# Fitting a minibinder to a flavodoxin domain

A tryptophan at the end of a strand offers the broadest aromatic face in this binding site, which also includes tyrosine-bearing loops, several acidic residues and one side of a helix. The target is a flavodoxin domain-containing protein from Candidatus Dojkabacteria bacterium. All structures and binding outcomes here are computed predictions, and none comes from an assay.

Target sequence: MKKVLITYASLTGNTQFIATEIYDELVKNSDWDIIIKPINEFADAKELGKFDYIIIGASTWGDGDVAPGTEDIFEYIFNSDTDLSKTYLSYFGLGDKKYNEYNTAIVYIEEKITKNLDGKRIGKILQIDGYPNSENINIAVNWASENIELFNKKNT

Starting minibinder, 65 residues: SREREERMKAAQVARIIAALKARGITDYEINPRPVYRESVPDGEVAFIPANVYERVDGELIEVFQ

Predicted complex (target, then binder):
Amino acid sequence: MKKVLITYASLTGNTQFIATEIYDELVKNSDWDIIIKPINEFADAKELGKFDYIIIGASTWGDGDVAPGTEDIFEYIFNSDTDLSKTYLSYFGLGDKKYNEYNTAIVYIEEKITKNLDGKRIGKILQIDGYPNSENINIAVNWASENIELFNKKNT
Amino acid sequence: SREREERMKAAQVARIIAALKARGITDYEINPRPVYRESVPDGEVAFIPANVYERVDGELIEVFQ
Repeated sequence: MKKVLITYASLTGNTQFIATEIYDELVKNSDWDIIIKPINEFADAKELGKFDYIIIGASTWGDGDVAPGTEDIFEYIFNSDTDLSKTYLSYFGLGDKKYNEYNTAIVYIEEKITKNLDGKRIGKILQIDGYPNSENINIAVNWASENIELFNKKNT
Repeated sequence: SREREERMKAAQVARIIAALKARGITDYEINPRPVYRESVPDGEVAFIPANVYERVDGELIEVFQ
């Protein structure tokens, strides 16, 4: 049975909300071993390597930085000796277009996980403009469903 | 319950205020938005995201997600 993690770094709960909507959709539509857990609750970055597939979300502060209070956990992960070479990942980010023309925090996170930890990305990096509403939730859920089907094909 | 929900709102608002203060943001609005879920007992809040805005030149702009 494949082990799937949905994880997030969220100060205001909005990235958590999107991650939770993704979790609900995937649990309803699969028999996979799926858990949802905030990224800062992992005691050891090596725990991430135990998952076959990870969906990870983070938010962008308006000038392109990660959300306040989340910087240290990602720097710890990037500089760890964690091996993600057998793990596939999909990435989503929330940001405000007024502050972040490129929504660069999640792009940076993907780059570091791929380069430093050998993670393998599935699908496009999803960049969501603004707070959760029904449209943004539907976008995220559909994106996640497509990516997990791609993951499933790679492991057939 | 209302008491648990109010405690959760207060805790969330306090974390957000601490983050705003650390960044020197003093003119802001915080709008908690309780979420209820089927997996949580009826009438109990699951978690409380908040829309957070900074006021810049009279305009509210979104901060933190």

In the starting model, the binder's Arg23, Ile25, Val63 and Phe64 gather around that tryptophan, Trp61. Binder Val35, Arg37 and Phe47 meet the target helix carrying Phe17, while the binder's second strand makes backbone hydrogen bonds to target Thr12, Asn14 and Tyr131. Every mutation below is in the binder and is made on the best design so far.

## Design 1

How is Phe47Met + Glu62Tyr + Val63Ile expected to affect binding relative to the start?

Binding is likely impaired. Phe47, on the binder's second strand, originally covers target Gln16, Phe17 and Thr20, while binder Glu62 and Val63 touch target Tyr131 and Trp61, respectively. Flexible methionine may cover the helix less well than a ring, but the variant has no reliable pose to confirm this.

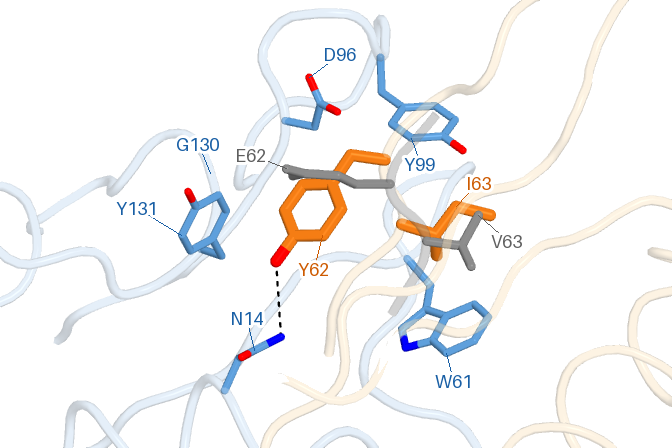
Glu62Tyr + Val63Ile near target Trp61, Asp96 and Tyr131, with old side chains gray, new ones orange and target residues blue. Dashes in these pictures mark polar contacts in a single prediction; the text goes by what most predictions agree on, which may be fewer bonds.

## Design 2

After Asn51Arg + Val63Met, how well does the binder bind?

About as well as before, by prediction, so the start is retained. Binder position 51 still rests against target Tyr131, and position 63 against target Trp61. Both seem to tolerate longer side chains, although a few neighboring contacts disappear.

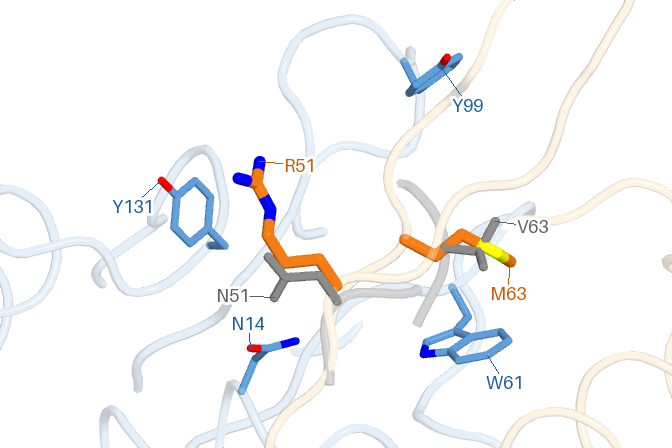
Asn51Arg + Val63Met with target Asn14, Trp61, Tyr99 and Tyr131.

## Design 3

Is Ile25Val + Glu62Ile expected to increase affinity?

No, a large decrease is expected. Valine shortens a binder loop residue that touches target Trp61, and isoleucine puts a branched hydrocarbon where the binder's glutamate lies near target Asp96. Any relief of charge repulsion is apparently outweighed, though the new complex is too uncertain to show how.

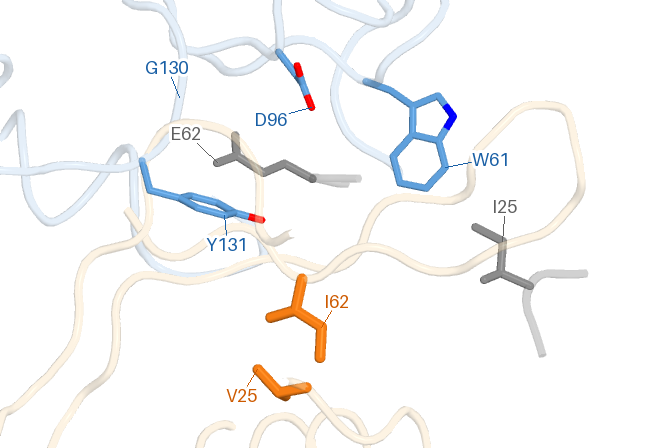
Ile25Val + Glu62Ile overlaid on the earlier pose, with target Trp61, Asp96 and Tyr131.

## Design 4

How does predicted affinity change with Pro49Tyr + Ala50His?

It falls. The binder's second strand runs close to the target here: Pro49 lies against target Gly13 and Asn14, and the Ala50 backbone bonds to target Thr12 and Asn14. The variant cannot be placed confidently, but bulky rings could plausibly push the backbones apart.

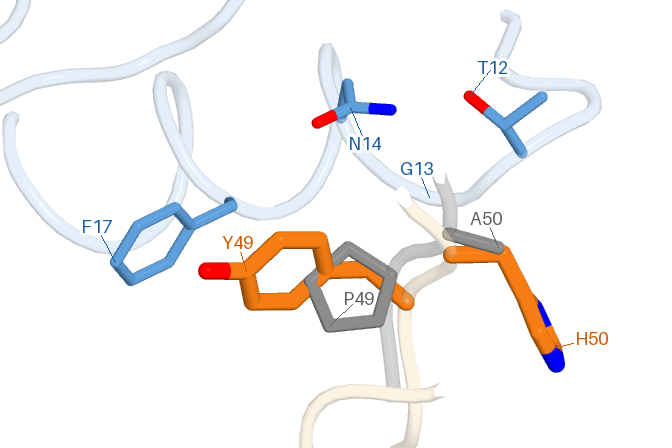
Pro49Tyr + Ala50His beside target Thr12, Gly13, Asn14 and Phe17.

## Design 5

How would you describe the impact of Phe47Ala + Glu62Ala + Phe64Ala on binding?

Strongly negative, the prediction suggests, with no dependable pose. The binder loses one ring from the target helix and another from target Leu11, Thr12 and Trp61, along with the glutamate beside target Tyr131. Methyl groups probably bury too little surface to compensate.

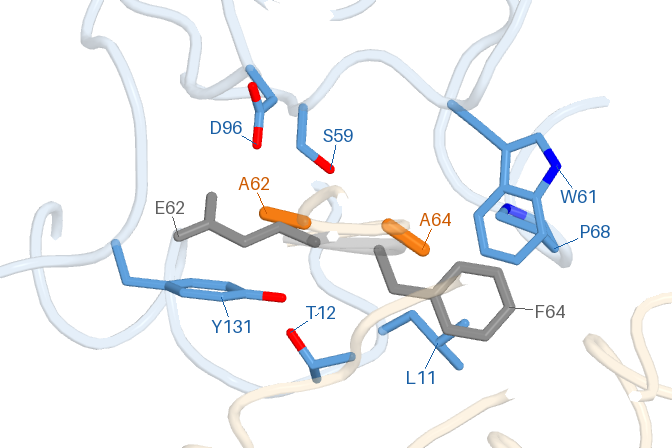
Glu62Ala + Phe64Ala with target Leu11, Thr12, Trp61, Asp96 and Tyr131.

## Design 6

If the binder carried Ala19His + Arg23Tyr + Phe47Thr, would binding get stronger?

No, it is predicted to weaken. On the binder's first helix, Ala19 meets target Pro68 and Arg23 meets target Trp61. Rings might crowd this patch, while threonine at binder position 47 offers the target helix less surface. The new contacts remain unresolved.

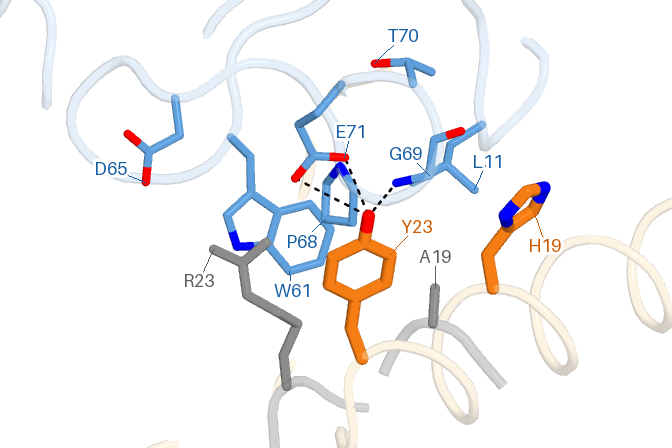
Ala19His + Arg23Tyr near target Trp61, Asp65 and Pro68.

## Design 7

What binding outcome is expected from Arg23Asn + Val52Asn + Glu62Asp?

Binding is likely much impaired, and its geometry is uncertain. Asparagine lacks the reach that lets binder Arg23 lie against target Trp61. It also favors strands less than Val52, whose backbone bonds to target Tyr131, and aspartate keeps a negative charge at the position near target Asp96. Any of these could contribute.

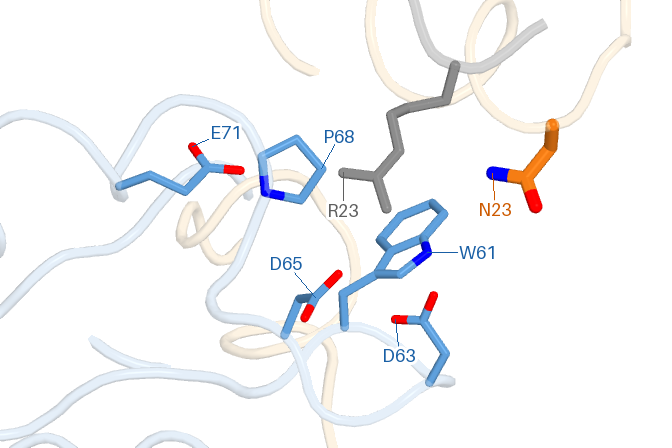
Arg23Asn superimposed on the earlier pose, with target Trp61, Asp63, Asp65 and Pro68.

## Design 8

After Glu62Lys + Phe64Gln, how well does the binder bind?

Far less well, according to the prediction. Lysine should suit target Asp96 better than glutamate does, but glutamine removes the binder ring that touches target Leu11, Thr12 and Trp61. That loss may dominate, although no trustworthy pose emerges and neither mutation is tested alone.

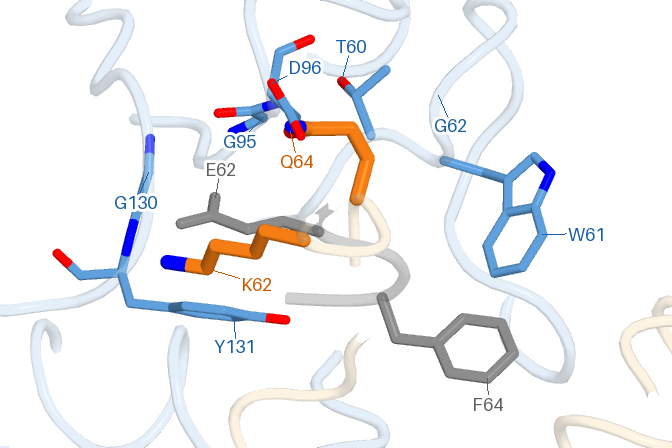
Glu62Lys + Phe64Gln laid onto the earlier pose, with target Trp61, Asp96 and Tyr131.

## Design 9

Is Pro49Ala + Glu62Arg expected to increase affinity?

Yes, an increase is expected, and this becomes the best design so far. On the binder's third strand, Arg62 replaces a like-charge pairing with a salt bridge to target Asp96 and also touches target Gly130 and Tyr131. Binder Ala49 keeps contact with target Gly13 but releases Asn14.

Meanwhile, binder Phe64 moves from target Leu11, Thr12 and Trp61 to Leu94, Gly95 and Gly130. Charge reversal is an appealing explanation, but the alanine and this rearrangement may share the credit.

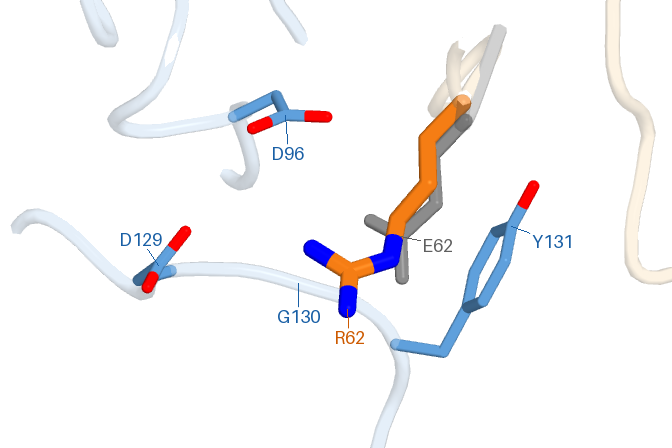
Glu62Arg with target Asp96, Asp129, Gly130 and Tyr131.

## Design 10

What happens to predicted affinity with Ile48Val + Asn51Gln?

It holds steady, and neither mutation is kept. Binder residue 48 only grazes target Thr12 and Gly13 in either form, so trimming it probably costs little. Glutamine preserves both the amide chemistry of binder Asn51 and its contact with target Tyr131.

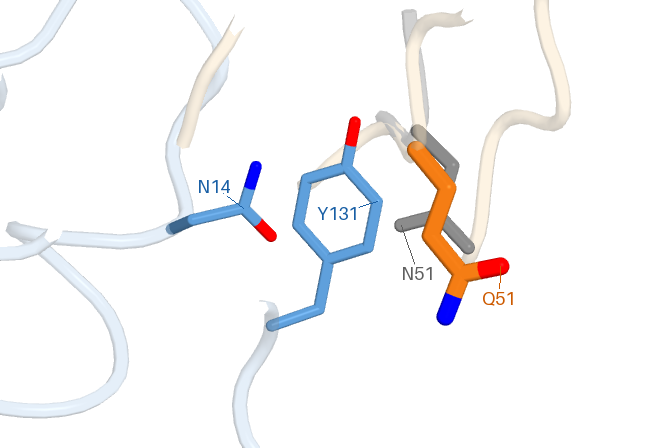
Asn51Gln beside target Asn14 and Tyr131.

## Design 11

What impact does Phe47Tyr + Ala50Leu have on binding?

A strongly negative one is predicted. Tyrosine adds a hydroxyl to the ring facing the target helix, and leucine adds bulk where the binder backbone bonds to target Thr12 and Asn14. Either might spoil a close fit, but without a credible pose this remains an inference.

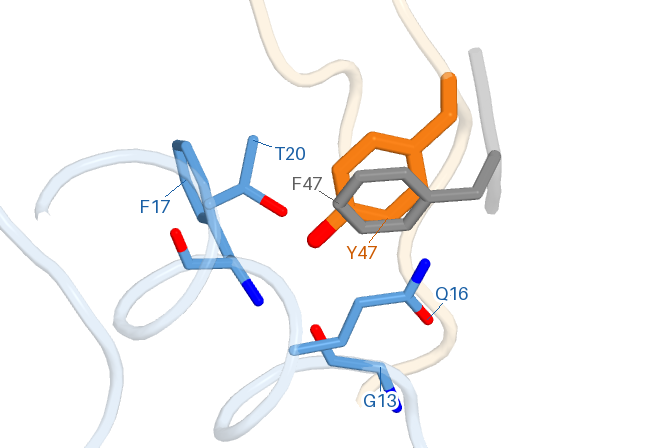
Phe47Tyr overlaid on the earlier pose, with target Gly13, Gln16, Phe17 and Thr20.

## Design 12

If the binder carried Asn51Lys + Ile61Gly, would binding get stronger?

Yes, it is predicted to strengthen, and both mutations are carried forward. Binder Lys51 stays against target Tyr131, whose ring can suit a long, positively charged side chain. Binder Gly61 merely brushes target Lys98 and Tyr99, giving up isoleucine's packing on the latter.

Binder Arg62 now reaches target Tyr99, leaving Tyr131 and the Asp96 salt bridge. Binder Val63 gains target Tyr131, and Phe64 returns to target Trp61. Glycine may let the tail resettle, though its effect is not isolated. The salt bridge appears dispensable.

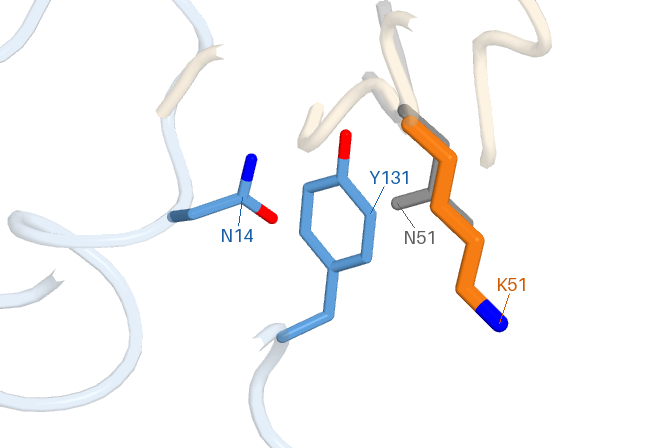
Asn51Lys beside target Asn14 and Tyr131.

## Design 13

How is Arg23Phe + Ala49Gly + Ala50Thr expected to compare with the best design so far?

Binding is likely much impaired. Binder Phe23 touches target Trp61, Gly62 and Pro68 but cannot make the salt bridge that Arg23 now forms with target Asp65. Binder Gly49 loses the packing against target Gly13, while Thr50 keeps its backbone bonds and adds contact with target Thr12. Binder Leu20 also leaves target Trp61. The new packing apparently fails to repay these losses.

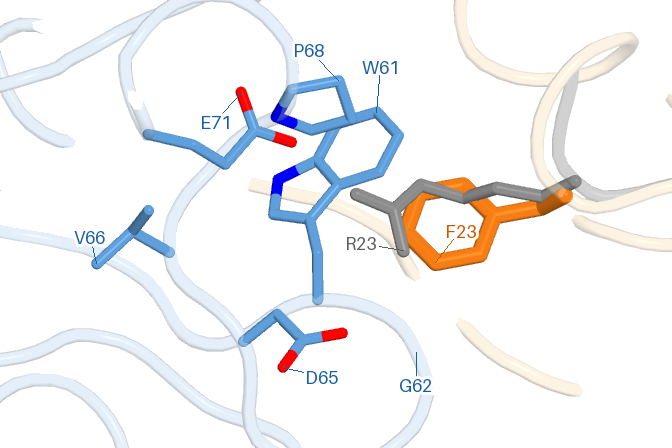
Arg23Phe with target Trp61, Gly62, Asp65 and Pro68.

## Design 14

After Arg37Ser + Phe47Gln + Val63Lys, how well does the binder bind?

Much less well, by prediction, and no convincing pose is found. Serine cannot reproduce the salt bridge from binder Arg37 to target Asp24, and glutamine removes the ring beside target Phe17, so two holds on one helix probably weaken together. Lysine also replaces a compact binder residue lying against target Asp96 and Tyr131.

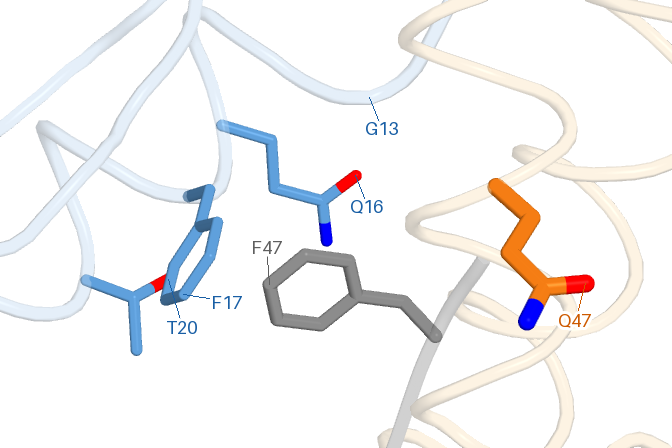
Phe47Gln superimposed on the earlier pose, with target Gln16, Phe17 and Thr20.

## Design 15

Is Val45Pro + Val63Ala + Phe64Tyr expected to increase affinity?

Yes, an increase is expected, and all three are kept. Like their predecessors, binder Ala63 touches target Asp96 and Tyr131, and binder Tyr64 rests on target Trp61, with both retaining their backbone hydrogen bonds. Binder position 45 has no consistent target contact before or after. Proline might stiffen its loop, but the contacts do not explain the gain.

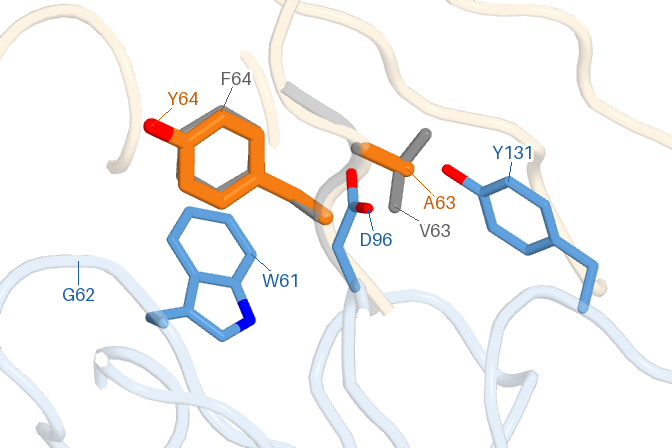
Val63Ala + Phe64Tyr with target Trp61, Gly62, Asp96 and Tyr131.

## Design 16

How does predicted affinity respond to Arg23Asn + Arg62Pro + Tyr64Phe?

It falls sharply. Binder Asn23 touches target Pro68 but gives up Trp61 and the Asp65 salt bridge. Binder Pro62 loses the backbone hydrogen bond to target Tyr99, consistent with proline's lack of an amide hydrogen. Binder Phe64 keeps tyrosine's contacts and adds target Tyr99, making it the less obvious suspect.

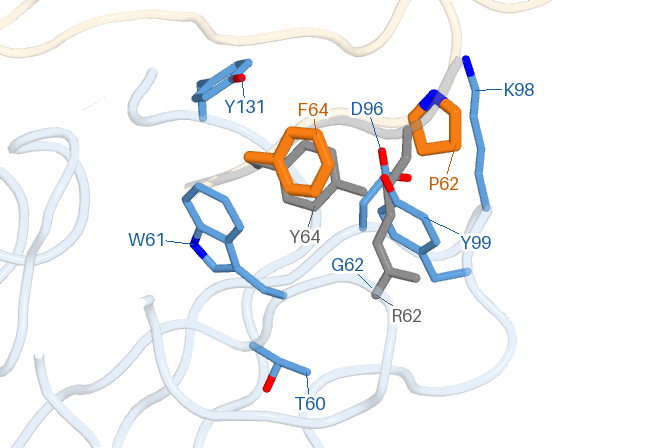
Arg62Pro + Tyr64Phe with target Trp61, Lys98, Tyr99 and Tyr131.

## Design 17

How would you describe the impact of Phe47Trp + Ala63Tyr on binding?

It is predicted to be negative. Binder Trp47 adds contact with target Thr20 and a hydrogen bond to the Gly13 backbone, while binder Tyr63 adds bonds to target Asp129 and Gly130. However, binder Gln12 loses its bond to target Thr12, and binder Gln65 loses packing against target Gly95 and Gly130. Larger side chains may gain locally while disturbing the fit elsewhere.

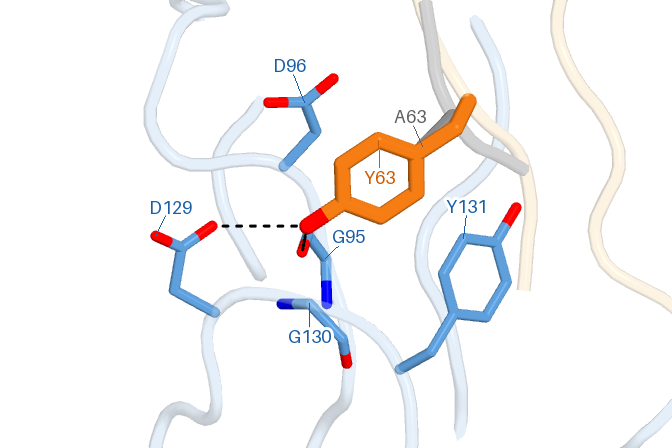
Ala63Tyr with target Asp96, Asp129, Gly130 and Tyr131.

## What this target wants from a binder

Design 15 is the best overall and is predicted to bind far better than the start. It carries Val45Pro + Pro49Ala + Asn51Lys + Ile61Gly + Glu62Arg + Val63Ala + Phe64Tyr.

Final sequence: SREREERMKAAQVARIIAALKARGITDYEINPRPVYRESVPDGEPAFIAAKVYERVDGELGRAYQ

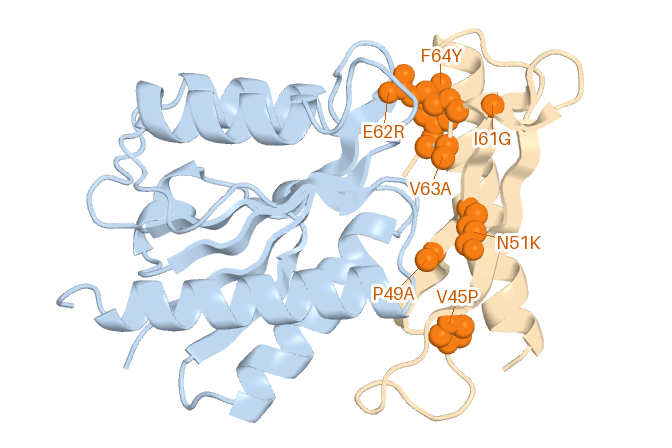
The final complex, with the target pale blue, the binder pale orange and side chains that differ from the start as orange spheres.

The predictions favor surrounding target Trp61 with binder Leu20, an aromatic residue at 64 and Arg23, which also pairs with target Asp65. Against the target helix, they favor hydrophobic binder Val35 and Phe47, with Arg37 reaching target Asp24. On the binder's second strand, alanines at 49 and 50 suit the close approach to target Thr12, Gly13 and Asn14, while binder Lys51 and Tyr53 meet target Tyr131.

In the binder's tail, the favored combination is glycine at 61, arginine at 62 and alanine at 63, with backbone hydrogen bonds running from Arg62 through Gln65.

The predictions disfavor designs that replace binder Arg23 or Phe47, add bulk at 49 or 50, put proline at 62 or remove the ring at 64. Because every design changes several residues together, these preferences are inferences from combinations, and extra contacts alone do not ensure higher predicted affinity.